The target is an N-acetyltransferase from Bacillota, possibly a single domain of it.

Target sequence: MEFIHEENRVYIKDEQGELLAEITFPKETDHVCIDHTWVSEKLQGQGIASKLVQEVLKQCKAENLKIRATCSYAKTWFEKHPKEQNWYL

Starting minibinder sequence: VKNAKEAMDFLVKNAGFDKEKYKSLEAFKKSLEYQKDLVKKDPEIAGENFWDFLVMNGMDLKVSDEKLRKFLKFVIDDEKDIDIVVKIIKQ

The predicted pose of the binder on its target:
């Protein structure tokens, strides 16, 4: 299962091209905002949403961008991962 | 996984699980079966996956440890594994 990266979106598709999971994080002035996190019922229970946030974090670290969130899942994720709080606004 | 519908109903009633975000009982049951197999191999990873699954579906993480254990007993047989999963979810 392979993450597909775009500038402000990471997602997974199946072999038929159907979307299975996605996270979007529009760029704001000097940071990004995670505003949408979704995982298909077919993939839930496999830790995919957490992996999506981690992919965003990798990309943002490489670009030296901090992260804020309006999506409740992402907010809760950063509360759960205090070691990454330096990157979270 | 025994009584998957009862497990879903328990989460809806007791933990804020949003069934509108997760409508397929078959998908829910398959997710629990995946977790049941995983916990036998690696209960810490299973705990992380349970946390992720519950939060994605609106669970109130302030639910009591007692209620969380009652849910986990639908899926996990070994009390030592339940202890590990509860600890991971509540960290």
């Amino acid at each position: 299962m392979e993450f597909i990266h775009e500038e402000n979106r990471v997602y997974i598709k199946d072999e038929q091209g159907e979307l299975l999971a996605e996270i979007t994080f529009p760029k704001e002035t000097d940071h990004v905002c995670i505003d949408h996190t979704w995982v298909s019922e077919k993939l839930q229970g496999q830790g995919i949403a957490s992996k999506l946030v981690q992919e965003v974090l990798k990309q943002c670290k490489a670009e030296n961008l901090k992260i804020r969130a309006t999506c409740s899942y992402a907010k809760t994720w950063f509360e759960k991962h205090p070691k990454e709080q330096n990157w979270y606004l | 996984v025994k009584n998957a519908k009862e497990a879903m109903d328990f989460l809806v009633k007791n933990a804020g699980f949003d069934k509108e975000k997760y409508k397929s009982l078959e998908a829910f049951k398959k997710s629990l079966e995946y977790q049941k197999d995983l916990v036998k191999k690696d209960p810490e990873i299973a705990g992380e996956n349970f946390w992720d699954f519950l939060v994605m579906n609106g669970m109130d993480l302030k639910v009591s440890d007692e209620k969380l254990r009652k849910f986990l007993k639908f899926v996990i047989d070994d009390e030592k594994d339940i202890d590990i999963v509860v600890k991971i979810i509540k960290q």

All structures and binding effects described here are inferred by computation, not observed in experiments.

The first variant combines M56Q and F74K and is predicted to bind more weakly than the starting design, which remains the incumbent. Binder M56, in helix 3, rests against target V39, A49 and Y73. Glutamine reaches the same residues, but its polar amide probably suits this largely nonpolar patch less well. Binder D52 also loses its hydrogen bond to the backbone of target A49. Position 74 makes no lasting contact, though a lysine there could affect the binder's fold.

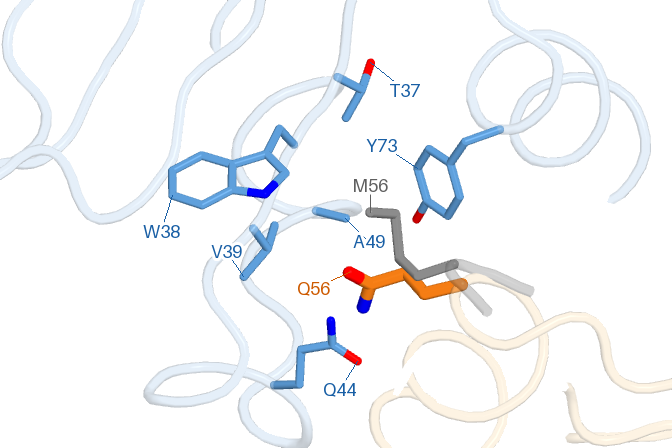
M56Q is shown with target T37, W38, V39, Q44, A49 and Y73, with the old side chain in gray, the new one in orange and target residues in blue. In every panel, a dashed line is a polar contact in that particular model; the text counts only contacts that most of the models share.

With Q35D and N57D, computed binding goes down sharply. In the incumbent, Q35 in helix 2 hydrogen-bonds to the backbone of target G45, and N57 in helix 3 to target Q44. The variant cannot be placed reliably, so its contacts are unknown. Both substitutions exchange an amide for a carboxylate, which may deprive this target loop of hydrogen-bond donors.

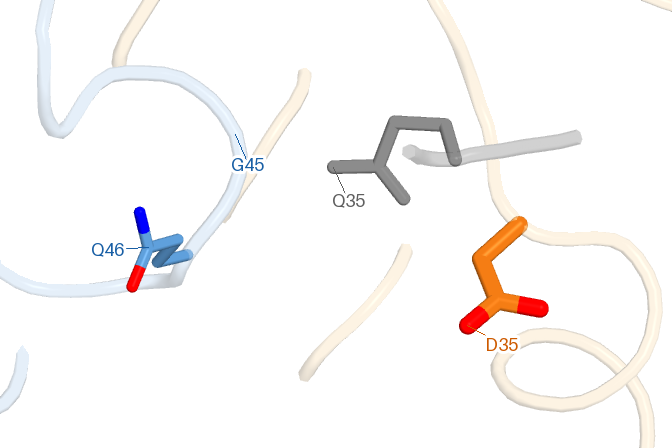
Q35D is shown beside target G45 and Q46.

The loop substitutions K23R and S24A leave predicted affinity about the same. Arginine keeps the backbone hydrogen bond from position 23 to target E41, whereas A24 loses its own and only grazes that residue. Binder Y22 gains a hydrogen bond to target Q44, which may compensate.

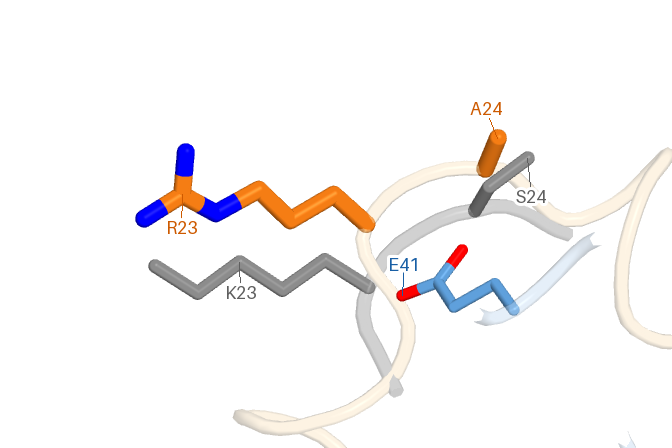
K23R and S24A are shown with target E41.

A variant carrying A15L and F50Y is about as likely to bind as the incumbent, by the model. Neither position, in helices 1 and 3 respectively, engages the target steadily before or after, which may be why the extra bulk is tolerated.

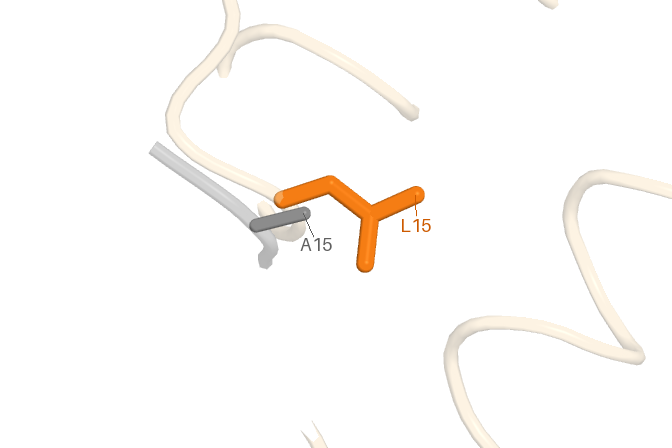
A15L is shown, with no target residue close enough to draw.

Pairing I45E with V75I is expected to make little difference. The former adds a charge to binder helix 3 and the latter slightly enlarges a side chain in helix 4, but neither old nor new residues hold a contact with the target. The starting design is still the incumbent.

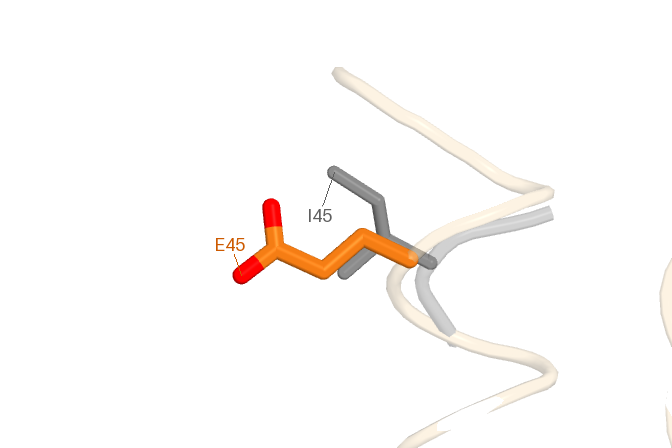
I45E is shown, with no target residue in drawing range.

With A27L and M56I, predicted affinity is higher, and this variant becomes the incumbent. In helix 2, A27 touches target E41, while the longer leucine also reaches K42, plausibly using the nonpolar stems of these charged residues. At position 56, isoleucine keeps target Y73 and trades V39 and A49 for T37, staying hydrophobic where the earlier glutamine is polar. Either substitution, or both, could supply the gain.

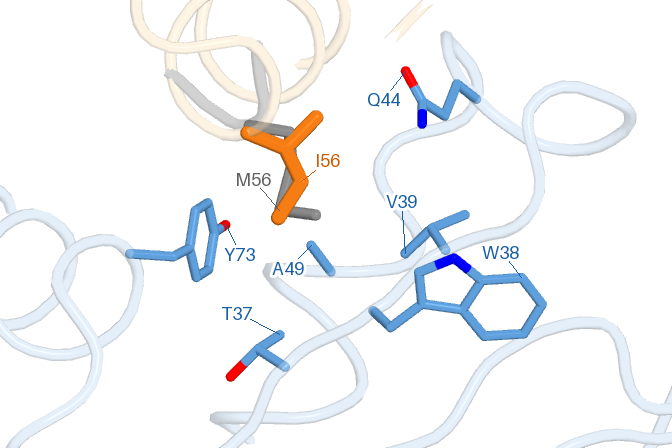
M56I is shown among target T37, W38, V39, Q44, A49 and Y73.

N49R together with I56A makes the design far less likely to bind, by the model. Binder N49, in helix 3, lies against target G45 and Q46 and hydrogen-bonds to the G45 backbone, while I56 meets target T37 and Y73. No dependable arrangement emerges for the variant. Arginine may be too large to sit so near the target backbone, and alanine too small to cover the nonpolar patch.

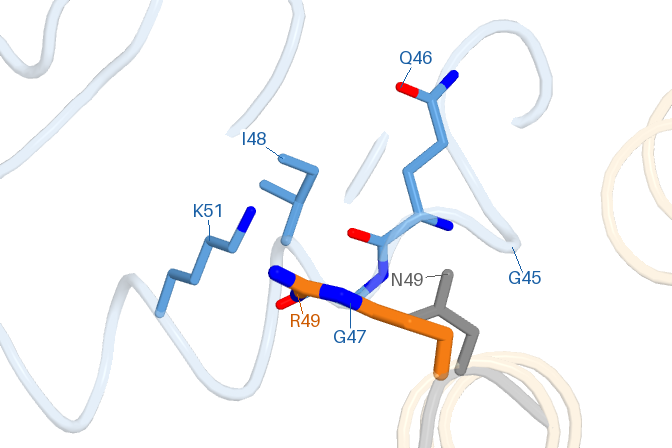
N49R is shown near target G45, Q46, G47, I48 and K51, with the variant laid onto the incumbent's pose.

The combination of K23M and K90P is expected to hurt binding badly. The incumbent's K23 makes a backbone hydrogen bond to target E41, and its K90 only brushes target K80; the variant's placement is too uncertain to compare. Proline could distort the end of helix 5, where binder I88 and I89 make backbone hydrogen bonds to K80, but a cost from K23M cannot be excluded.

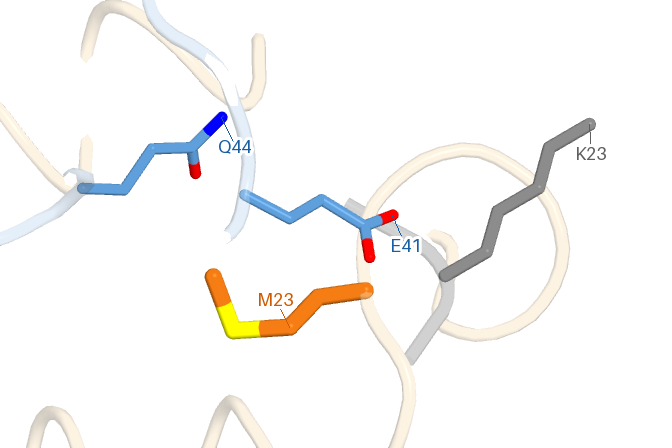
K23M is shown with target E41 and Q44.

On its own, D52E gives a much lower predicted affinity. Binder D52, in helix 3, nestles against target G47, A49 and Y73, hydrogen-bonding to Y73 and to the backbone of A49 and S50. This is the start of a target helix, where exposed NH groups typically welcome a carboxylate. Glutamate extends the backbone bonding to G47 and I48 but loses the bond to Y73. The binder's loop contacts also change: Y22 leaves target E41 and Q44, and K23 loses its bond to E41, while K21 gains a salt bridge and S24 a hydrogen bond there. The extra methylene probably shifts the fit in a way that the new bonds cannot repay.

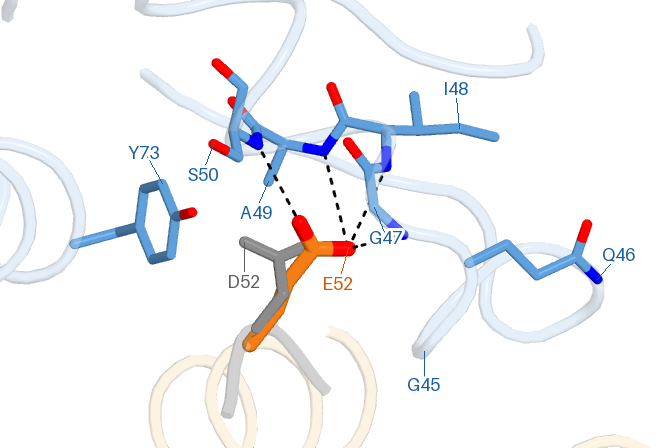
D52E is shown with target G45 through S50 and Y73.

Computed binding falls steeply with K23N and L27R. Leucine contacts target E41 and K42, whereas arginine forms a salt bridge with E41 and gives up K42. Binder positions 23 and 24 both lose their backbone hydrogen bonds to E41. The new charge pair appears to be a poor exchange, although the two substitutions cannot be judged separately.

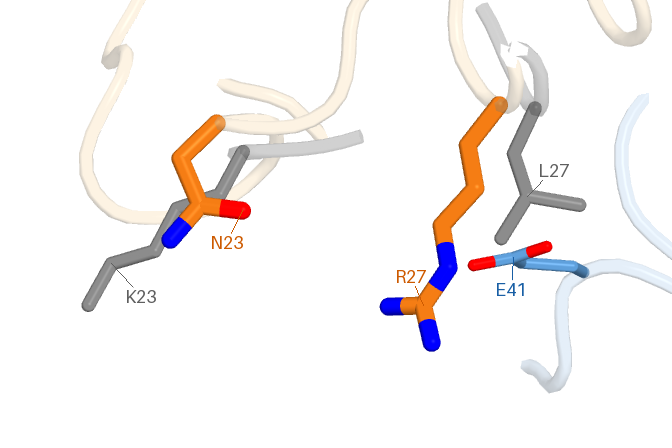
L27R and K23N are shown with target E41, with the incumbent laid onto the variant's pose.

A variant with F53Y and V55Q, both in helix 3, is predicted to bind much more weakly. Tyrosine retains the phenylalanine's contacts with target Q44 and G45. Glutamine stays against target Y73 but replaces valine's nonpolar contact with T76 by a hydrogen bond. Binder I56 picks up target Q44 and A49, yet L27 parts from target K42 and N49 loses its hold on G45, suggesting a disturbance that spreads across the interface.

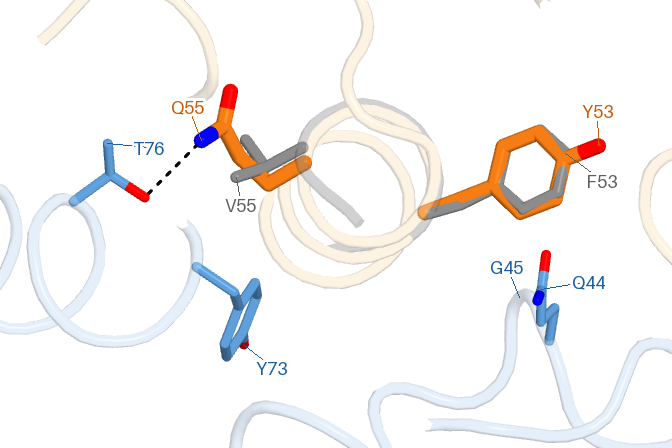
V55Q and F53Y are shown with target Q44, G45, Y73 and T76.

When S24T and N57S are introduced, predicted affinity is far lower. T24 lacks serine's backbone hydrogen bond to target E41, and S57 scarcely reaches target Q44, to which asparagine hydrogen-bonds. Binder I56 gains target A49, but L27 loses K42 and N49 its bond to G45. Since the earlier S24A variant tolerates losing the bond at position 24, suspicion falls more on the shortened residue 57, though neither substitution is tested alone.

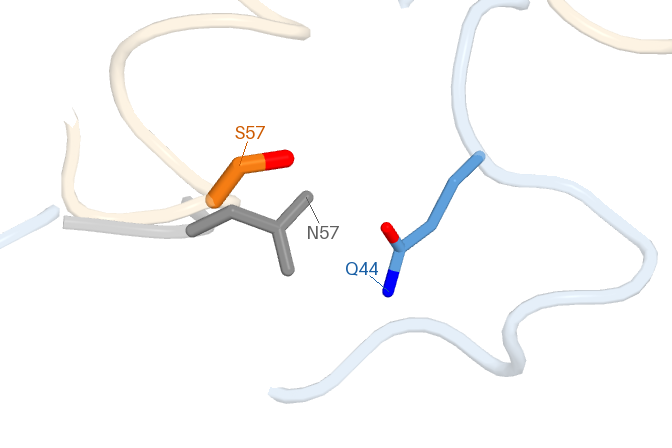
N57S is shown beside target Q44.

Y34F with N49D is expected to hurt binding greatly. In helix 2, phenylalanine keeps the tyrosine's contact with target Q46 and adds G45. Aspartate at binder position 49 keeps Q46 but neither touches G45 nor bonds to its backbone. Unlike asparagine, it cannot donate a side-chain hydrogen bond to a carbonyl, which is a plausible cause, although the missing tyrosine hydroxyl may also matter.

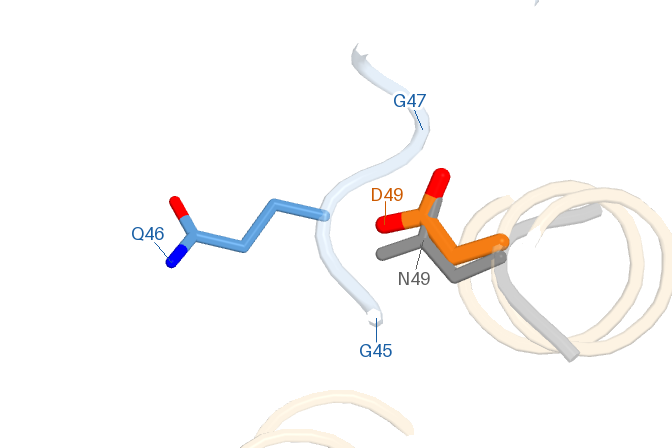
N49D is shown with target G45, Q46 and G47.

Computed binding holds roughly level with M8R, and the substitution is not kept. Neither methionine nor arginine at this helix 1 position makes a persistent target contact. Binder I56 gains a contact with target Q44, to no evident benefit.

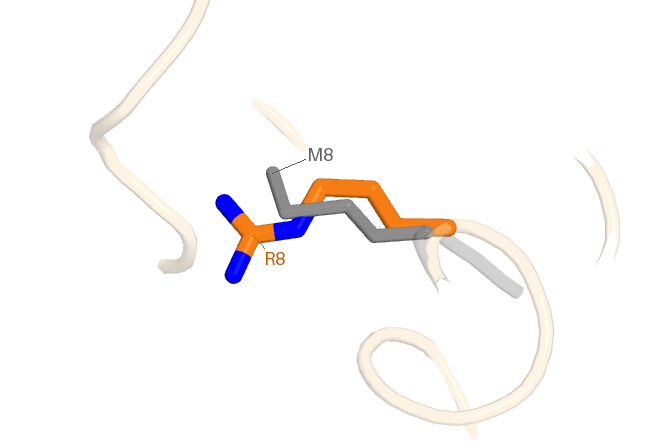
M8R is shown, with no target residue near enough to include.

With Y22M and D52L, the design is much less likely to bind, by the model. The incumbent's loop residue Y22 lies against target E41 and Q44 and hydrogen-bonds to the E41 backbone, while D52 bonds to target A49, S50 and Y73. The variant yields no trustworthy complex. Leucine cannot reproduce the carboxylate's hydrogen bonds, and methionine lacks tyrosine's ring and hydroxyl, so both could contribute.

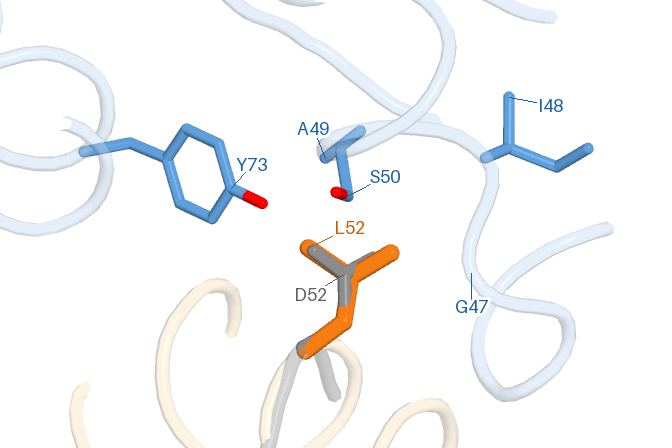
D52L is shown near target G47, I48, A49, S50 and Y73, with the variant laid onto the incumbent's pose.

The variant with binder substitutions A15M and V39A is predicted to bind more tightly and becomes the incumbent. These positions, in helices 1 and 2, have no stable target contact in either design. Elsewhere, binder I56 gains target A49, and Q35 now rests on target G45 instead of hydrogen-bonding to its backbone. The contacts do not clearly explain the gain; altered packing within the binder is one possibility.

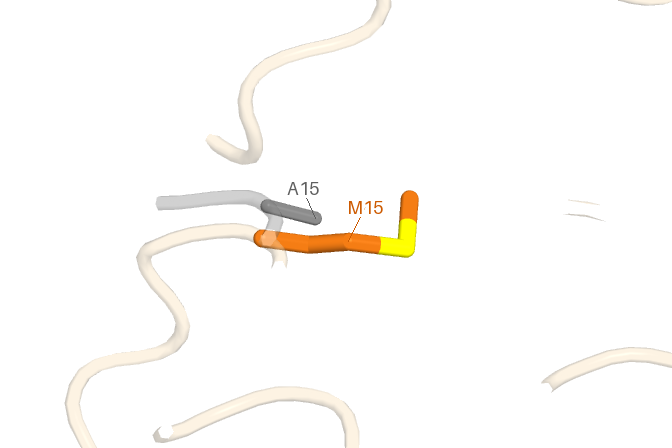
A15M is shown, with no target residue close enough to appear.

Computed binding goes up with Q35L alone, and the substitution is kept. The incumbent's Q35 touches target G45 without its former hydrogen bond, and leucine makes the same contact. A nonpolar side chain probably covers this glycine at less cost than an amide that sheds water without finding a partner. That reading also fits the poor result of the earlier variant containing the charged D35.

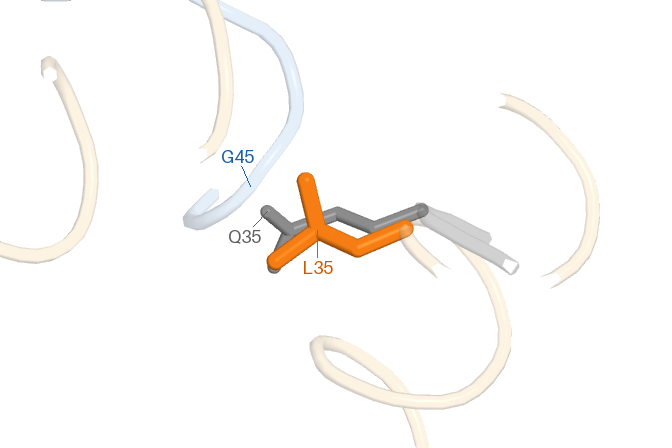
Q35L is shown against target G45.

The best design overall carries A15M, L and I at two interface positions (A27L and M56I), V39A and Q35L. Its predicted affinity is far higher than that of the starting design, and its interface is modelled with confidence.

Final sequence: VKNAKEAMDFLVKNMGFDKEKYKSLELFKKSLEYLKDLAKKDPEIAGENFWDFLVINGMDLKVSDEKLRKFLKFVIDDEKDIDIVVKIIKQ

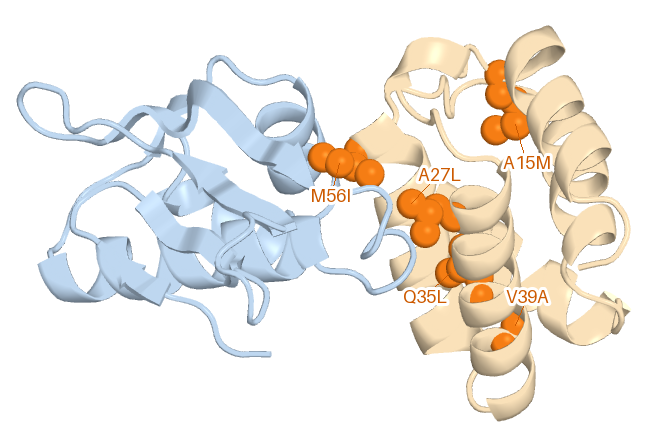
The whole final complex is shown with the target in pale blue, the binder in pale orange and the side chains that differ from the start as orange spheres.

Against this target, the predictions favor closely fitted polar residues surrounded by nonpolar packing. Binder position 52 is best served by aspartate, bonding to target Y73 and the backbone of A49 and S50; even glutamate is strongly disfavored. Asparagines at binder positions 49 and 57 hold target G45 and Q44, supported by S31. Backbone hydrogen bonds tie binder K23 and S24 to target E41, and I88 and I89 to target K80.

Around these, the predictions favor leucine at binder position 35 over target G45, the only gain traced to a single substitution. As a pair, they favor leucine at 27 against target E41 and K42 and isoleucine at 56 against T37, A49 and Y73. The binder's aromatic Y22, Y34 and F53 line the target loop from E41 to Q46, while V55 and the never-varied W51 cover the target helix bearing Y73 and T76.

The remaining cautions come from paired substitutions and are less certain. The predictions argue against charges at binder positions 27, 35, 49 and 57, polar residues at 55 and 56, very short side chains at 56 and 57, and proline at 90. They also give no reason to pursue an extra hydrogen bond or salt bridge at the expense of the existing fit.